Reshaping a minibinder for a bacterial polyhydroxyalkanoic acid system protein

A phenylalanine on one of the target's helices meets both the first and third helices of the binder, within a site that mixes nonpolar and charged side chains. The target is a bacterial polyhydroxyalkanoic acid system protein, and the binder is a 91-residue minibinder. Nothing here is measured: structures and effects on binding are all model predictions.

Target sequence: MAKLSIVVSHRLSQDEALKRIKTLLSEVKIQFADKISDLREEWNDNTGKFSFSAMGFAVSGILTVNPSAVELSGNLPFAVSFFKGKIESTIRERAETLLN

Starting binder: SYAEKAFSLLDQIQDKLDAARKALKEGDLKKAKKLIKEIKKLLEEAAEALEKFKEEKTPEEEEQYRAYKFVYLVLQIEYHFAEKRYKKAAQ

This is the structural model for those sequences.
């Protein structure tokens, strides 16, 4: 598994940041439901744990909303390691736009 | 090979998505519209190349094929949000 780690600062309340994140995740689930299987999402306060399958790969991650930053750590299939940098940059830019 | 073609198309789509996001940040809606149209065409070409790759792959290429499909999904998601951002800005 290839490790993914992203930290994005924000100036929102934790509740507003959490709301925006949950709304974005809901939109992805709806729009791409036919491409993602075995989706599990489990929230404990400001920490969400995720797992799903796409294209035969298991993907998992943990997202934490802190007072001034959002942290995402995750595991990507080793087979996509060549693209890891671009995937990270894409997710980071999405989170920057969402929160700032 | 169709694997090489698919890889090249995926890379081109990523570059154009970066350019489209920059154009949207700068408010250059004409450039953003042009790039989003180009990305849509490239996504269609990449889907075709991936179907050909699927048909011709060896057993050793199965994981490579699935990895390229995974990247294609990531680019589809980003295309969705770029198009949405453009349409909102163009209203």
């Amino acid at each position: 598994m290839a490790k993914l780690s992203i930290v994005v600062s924000h100036r929102l309340s934790q509740d507003e940041a959490l709301k925006r994140i949950k709304t974005l995740l809901s939109e992805v689930k709806i729009q791409f439901a036919d491409k993602i299987s075995d989706l599990r999402e489990e929230w404990n306060d400001n920490t969400g744990k995720f797992s799903f399958s796409a294209m035969g790969f298991a993907v998992s991650g943990i997202l934490t909303v802190n007072p001034s930053a959002v942290e995402l750590s995750g595991n990507l299939p080793f087979a996509v390691s060549f693209f890891k940098g671009k995937i990270e940059s894409t997710i980071r830019e999405r989170a920057e736009t969402l929160l700032n | 090979s169709y694997a090489e073609k698919a890889f090249s198309l995926l890379d081109q789509i990523q570059d154009k998505l970066d350019a489209a996001r920059k154009a949207l940040k700068e408010g250059d809606l004409k450039k953003a519209k042009k790039l989003i149209k180009e990305i849509k065409k490239l996504l269609e070409e990449a889907a075709e190349a991936l179907e050909k790759f699927k048909e011709e792959k060896t057993p050793e290429e199965e994981e490579q094929y699935r990895a390229y499909k995974f990247v294609y999904l990531v680019l589809q998601i980003e295309y969705h949000f770029a198009e949405k951002r453009y349409k909102k800005a163009a209203q």

Each candidate carries mutations in the binder and is compared with the incumbent, the best design so far.

Is F81Y better, worse or a tie, given that Phe81 in the binder's third helix rests against the target's Leu24, Glu27, Val28 and Arg94? It is predicted to be worse. Tyr81 keeps only Arg94, and the binder's His80 and Lys84 lose contacts with target Glu27. The added hydroxyl probably fits this partly nonpolar patch poorly.

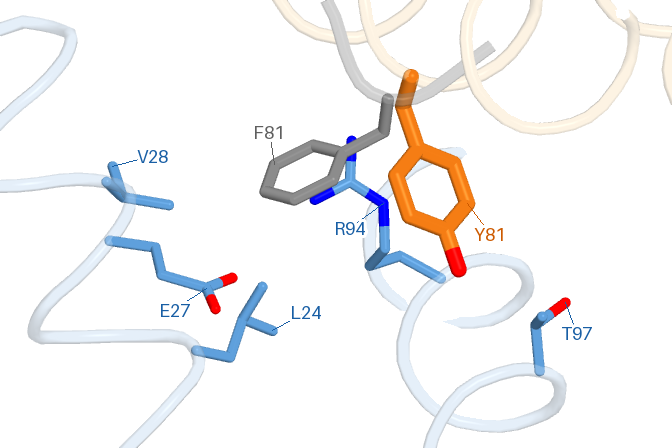
F81Y, with the old side chain gray, the new one orange, and target Leu24, Glu27, Val28, Arg94 and Thr97 blue. In every panel, a dashed line is a polar contact in that particular model; the text goes by what most predictions agree on, which may be fewer bonds.

In the same binder helix, Val71 touches target Phe83, while His80 hydrogen-bonds to target Glu27 and lies against Gln31 and Phe32. Do V71L and H80A together weaken binding? Yes, the model says they do. Leu71 still reaches Phe83, but Ala80 loses the hydrogen bond and only grazes Gln31 and Phe32. Removing the ring is a plausible cause, though neither mutation is tested alone.

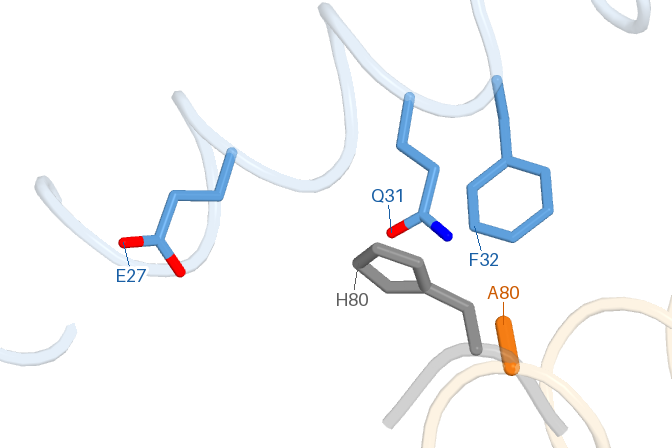
H80A beside target Glu27, Gln31 and Phe32.

Does K84A, which removes a third-helix lysine salt-bridged to target Glu27, retain, exceed or fall short of the incumbent's binding? It is predicted to fall short. Ala84 makes no lasting contact, suggesting that the lysine's charge and reach are useful.

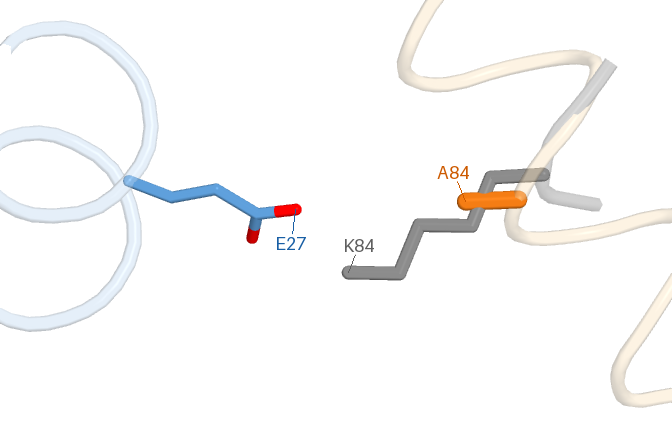
K84A beside target Glu27.

What is the impact of L75Y, at a third-helix leucine with no stable target contact? Most likely positive, by prediction, and this candidate becomes the incumbent. Tyr75 merely brushes target Lys86 and Thr90, so the contacts do little to explain the gain.

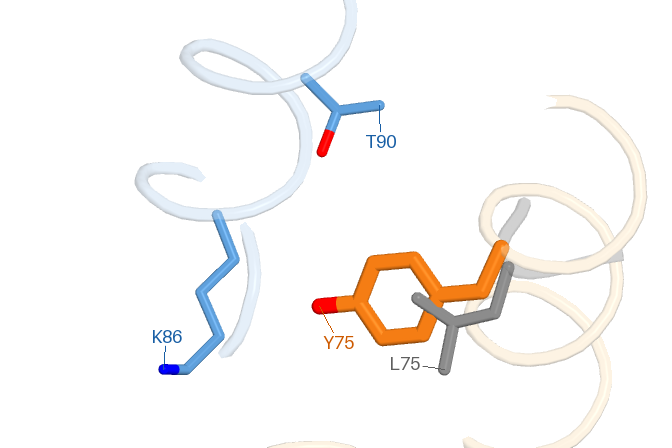
L75Y near target Lys86 and Thr90.

In the binder's first helix, Phe7 leans on target Phe82 and Phe83, while Asp18 has no regular partner. Is F7L with D18K better, worse or a tie? Better, in the model, and both are carried forward. Leu7 keeps Phe83, Lys18 lightly meets target Ser89 and Glu93, and binder Gln14 gains a hydrogen bond to the backbone of target Lys86. A positive charge near Glu93 may help, but the two effects cannot be separated.

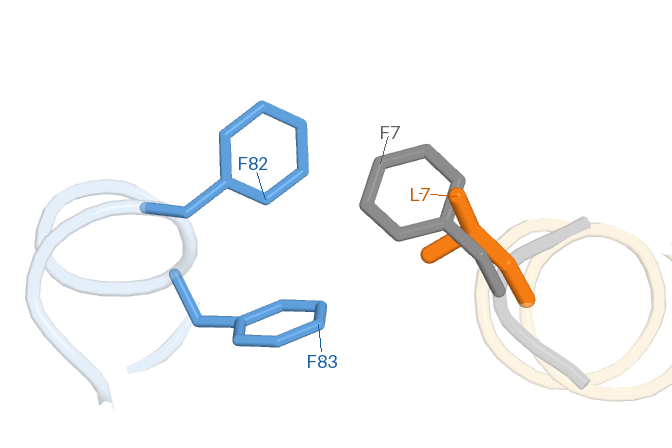
F7L with target Phe82 and Phe83.

Does F81D weaken binding, given that the binder's ring still sits against target Leu24, Glu27, Val28 and Arg94? Yes, and the predicted loss is large. Asp81 forms a salt bridge with Arg94 but abandons the rest, and contacts elsewhere loosen. A charge pair apparently cannot replace the nonpolar packing.

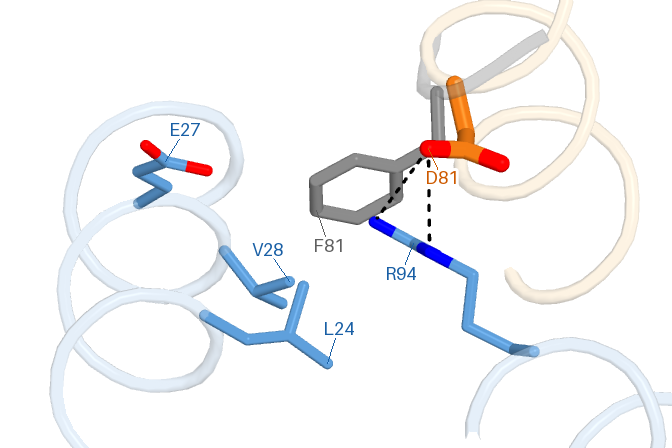
F81D among target Leu24, Glu27, Val28 and Arg94.

The binder's third-helix Phe70 nestles among target Ala54, Met55, Phe57, Val59, Val80 and Ile87. Does F70W match, exceed or fall short of the incumbent? Its computed binding falls short. Trp70 keeps these neighbors and adds target Leu76, but binder Gln14 loses its hydrogen bond and binder Val74 leaves target Thr90. The larger ring may shift how the helices sit.

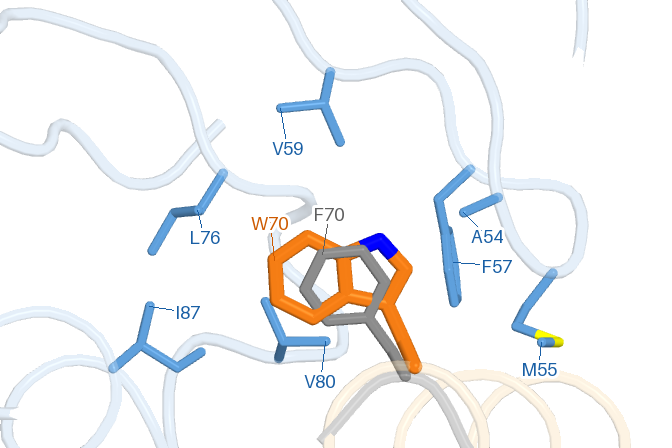
F70W among target Ala54, Met55, Phe57, Val59, Leu76, Val80 and Ile87.

How does F81Y affect the updated incumbent, whose Phe81 has the same target neighbors as before? Negatively, the model suggests. This time Tyr81 holds target Leu24, Val28 and Arg94 and hydrogen-bonds to Glu27, yet binder His80 again loses its own bond to that glutamate. In both settings, tyrosine seems to disturb the arrangement around Glu27.

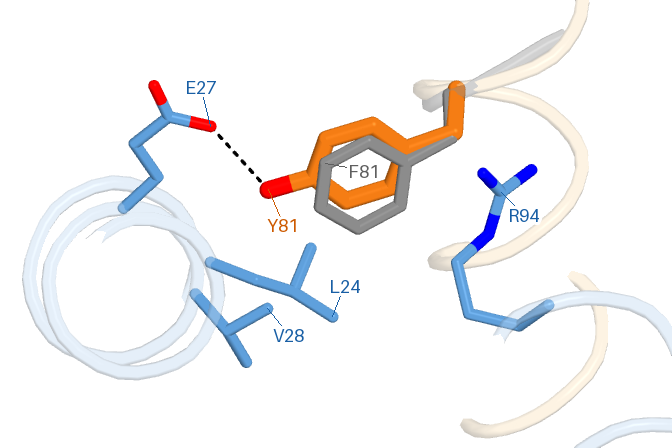
F81Y with target Leu24, Glu27, Val28 and Arg94.

The binder's first-helix Asp11 forms a salt bridge with target Lys86, and its Val71 touches target Phe83. Is D11Q with V71M better, worse or a tie? A predicted tie, so the incumbent stays. Gln11 loses the bridge, while Met71 keeps Phe83 and also reaches target Ile87. A loss and a gain may cancel, or both may be minor.

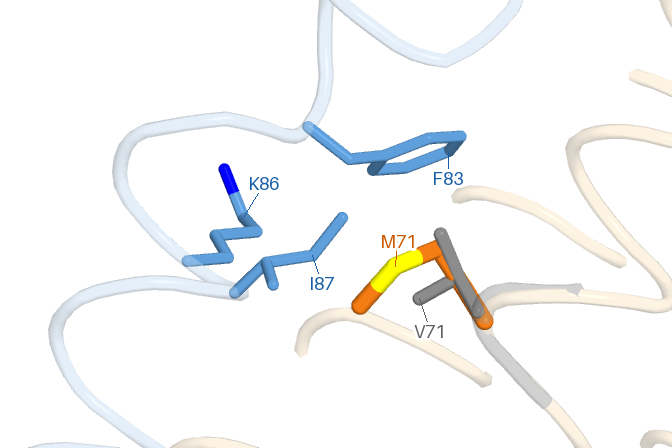
V71M near target Phe83, Lys86 and Ile87.

Does H80Y weaken binding by replacing the histidine that contacts target Glu27, Gln31 and Phe32? No, modelled binding looks unaffected, and the mutation is not adopted. Tyr80 also hydrogen-bonds to Glu27 and covers the same neighbors, so either polar ring seems to serve.

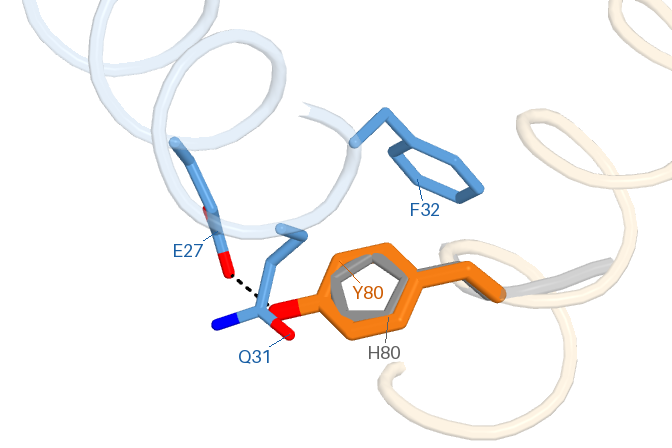
H80Y beside target Glu27, Gln31 and Phe32.

Gln14, in the binder's first helix, lies along target Lys86 and hydrogen-bonds to its backbone. Does Q14E retain, exceed or fall short of the incumbent's binding? It is expected to retain it, leaving the incumbent unchanged. Glu14 trades the backbone bond for a salt bridge with Lys86, apparently an even exchange.

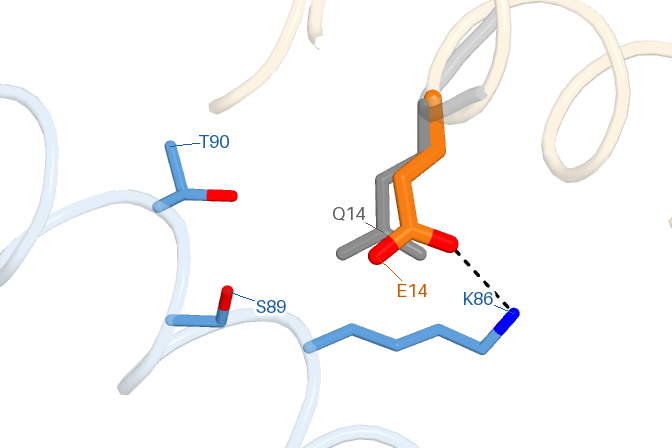
Q14E with target Lys86, Ser89 and Thr90.

What is the effect of D11E with Q76I, where binder Asp11 pairs with target Lys86 and the binder's third-helix Gln76 skims target Phe32 and Lys35? Probably negative, as computed. Ile76 settles against Phe32, but Glu11 loses the salt bridge, and binder Gln14 and Arg66 lose hydrogen bonds to the target's backbone. Either mutation could be responsible.

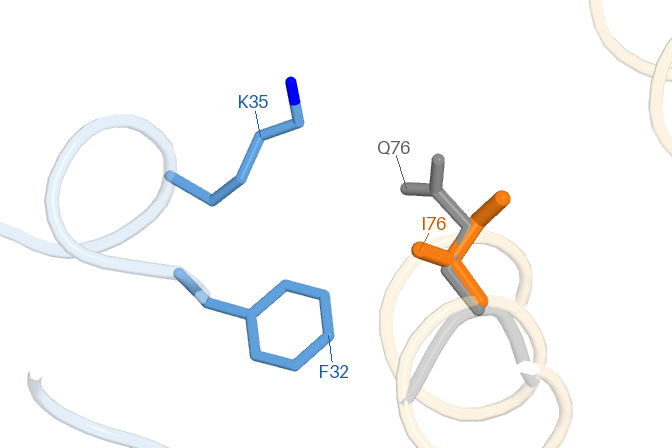
Q76I beside target Phe32 and Lys35.

Is A67I, at a third-helix alanine touching target Phe57, better, worse or a tie? Worse, according to the prediction. Ile67 adds target Ala79, Val80 and Phe83, but binder Glu63 leaves Phe57 and binder Gln14 loses its hydrogen bond. The branched side chain may crowd a spot where the proteins are already close.

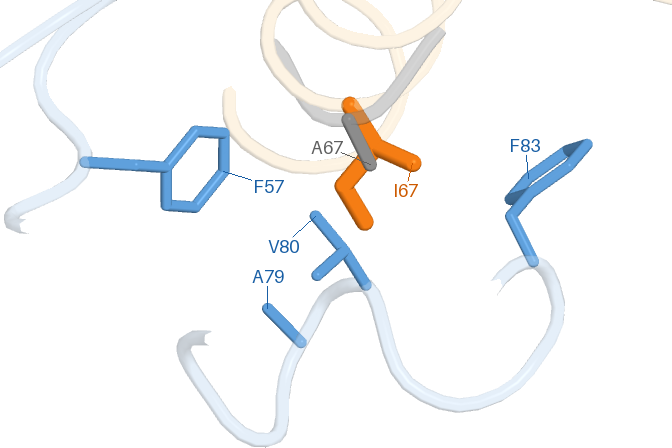
A67I among target Phe57, Ala79, Val80 and Phe83.

Does Q14F weaken binding by removing the glutamine bonded to the backbone of target Lys86? No, it strengthens predicted binding, and this candidate becomes the incumbent. Phe14 lies against target Lys86 and Ser89. Binder Lys18 now forms a salt bridge with target Glu93, and binder Gln76 and Arg85 engage target Phe32 and Thr97, although some packing elsewhere is lost. A broad ring over the lysine's hydrocarbon stem may be worth more than either polar interaction tried here.

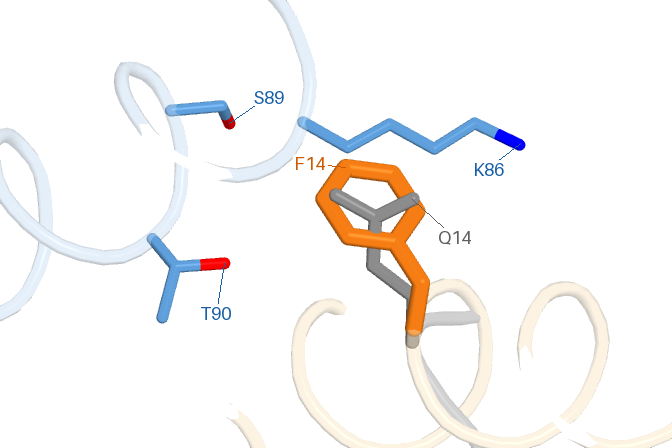
Q14F with target Lys86, Ser89 and Thr90.

Does Q76A, trimming a glutamine that now rests on target Phe32, retain, exceed or fall short of the incumbent's binding? The model has it retained, and the incumbent stands. Ala76 hardly reaches Phe32, but binder Leu73 picks up that contact, which may compensate.

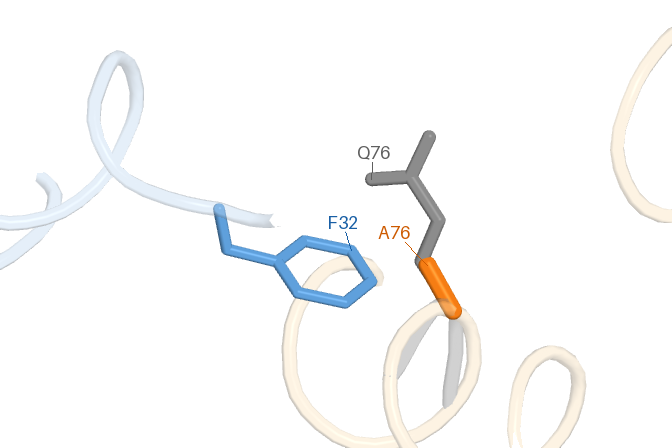
Q76A beside target Phe32.

Binder Phe14 covers target Lys86 and Ser89, and binder Ala67 now touches target Ala79. What is the impact of F14Q with A67G? Strongly negative, the model predicts. Gln14 regains its backbone hydrogen bond, but binder Lys18 loses its salt bridge, and Gly67 only grazes target Phe57 and Val80. Undoing Q14F probably explains part of the drop. Glycine, untested alone, may also cost packing and helix stability.

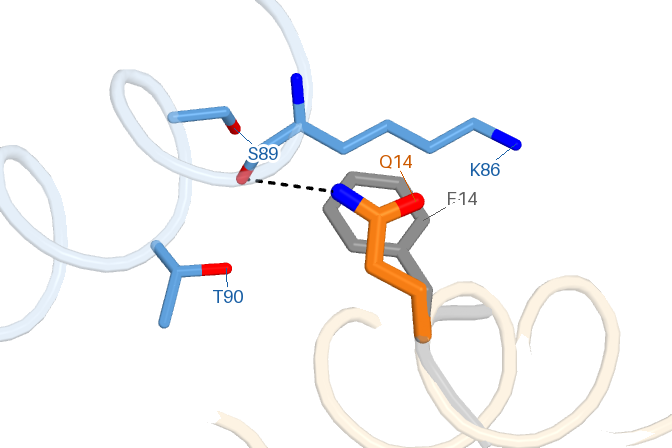
F14Q with target Lys86, Ser89 and Thr90.

The best design overall carries F7L, Q14F, D18K and L75Y. It is predicted to be far better than the start, and its interface is modelled with confidence.

Final binder: SYAEKALSLLDQIFDKLKAARKALKEGDLKKAKKLIKEIKKLLEEAAEALEKFKEEKTPEEEEQYRAYKFVYLVYQIEYHFAEKRYKKAAQ

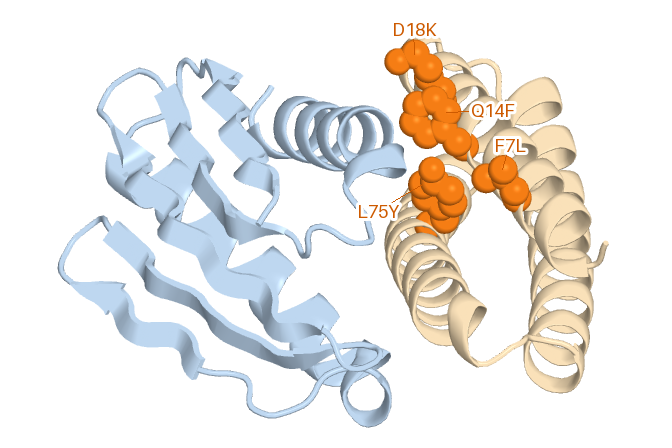
The final complex, with the target pale blue, the binder pale orange, and side chains that differ from the start as orange spheres.

What does this target want from a binder? The predictions favor a third helix anchored by phenylalanines: Phe70 in the nonpolar patch around target Met55 and Phe57, and Phe81 against target Leu24 and Val28. Facing target Glu27, they favor lysine at binder position 84 and a hydrogen-bonding ring, histidine or tyrosine, at 80. Alanine suits binder position 67, and tyrosine is preferred to leucine at 75.

On the first helix, they favor Phe14 over target Lys86 and, as a pair, Leu7 by target Phe83 and Lys18 by target Glu93. They argue against a hydroxyl or negative charge at binder position 81, extra bulk at 67 or 70, and alanine at 84. Touching more of the target does not by itself improve predicted binding.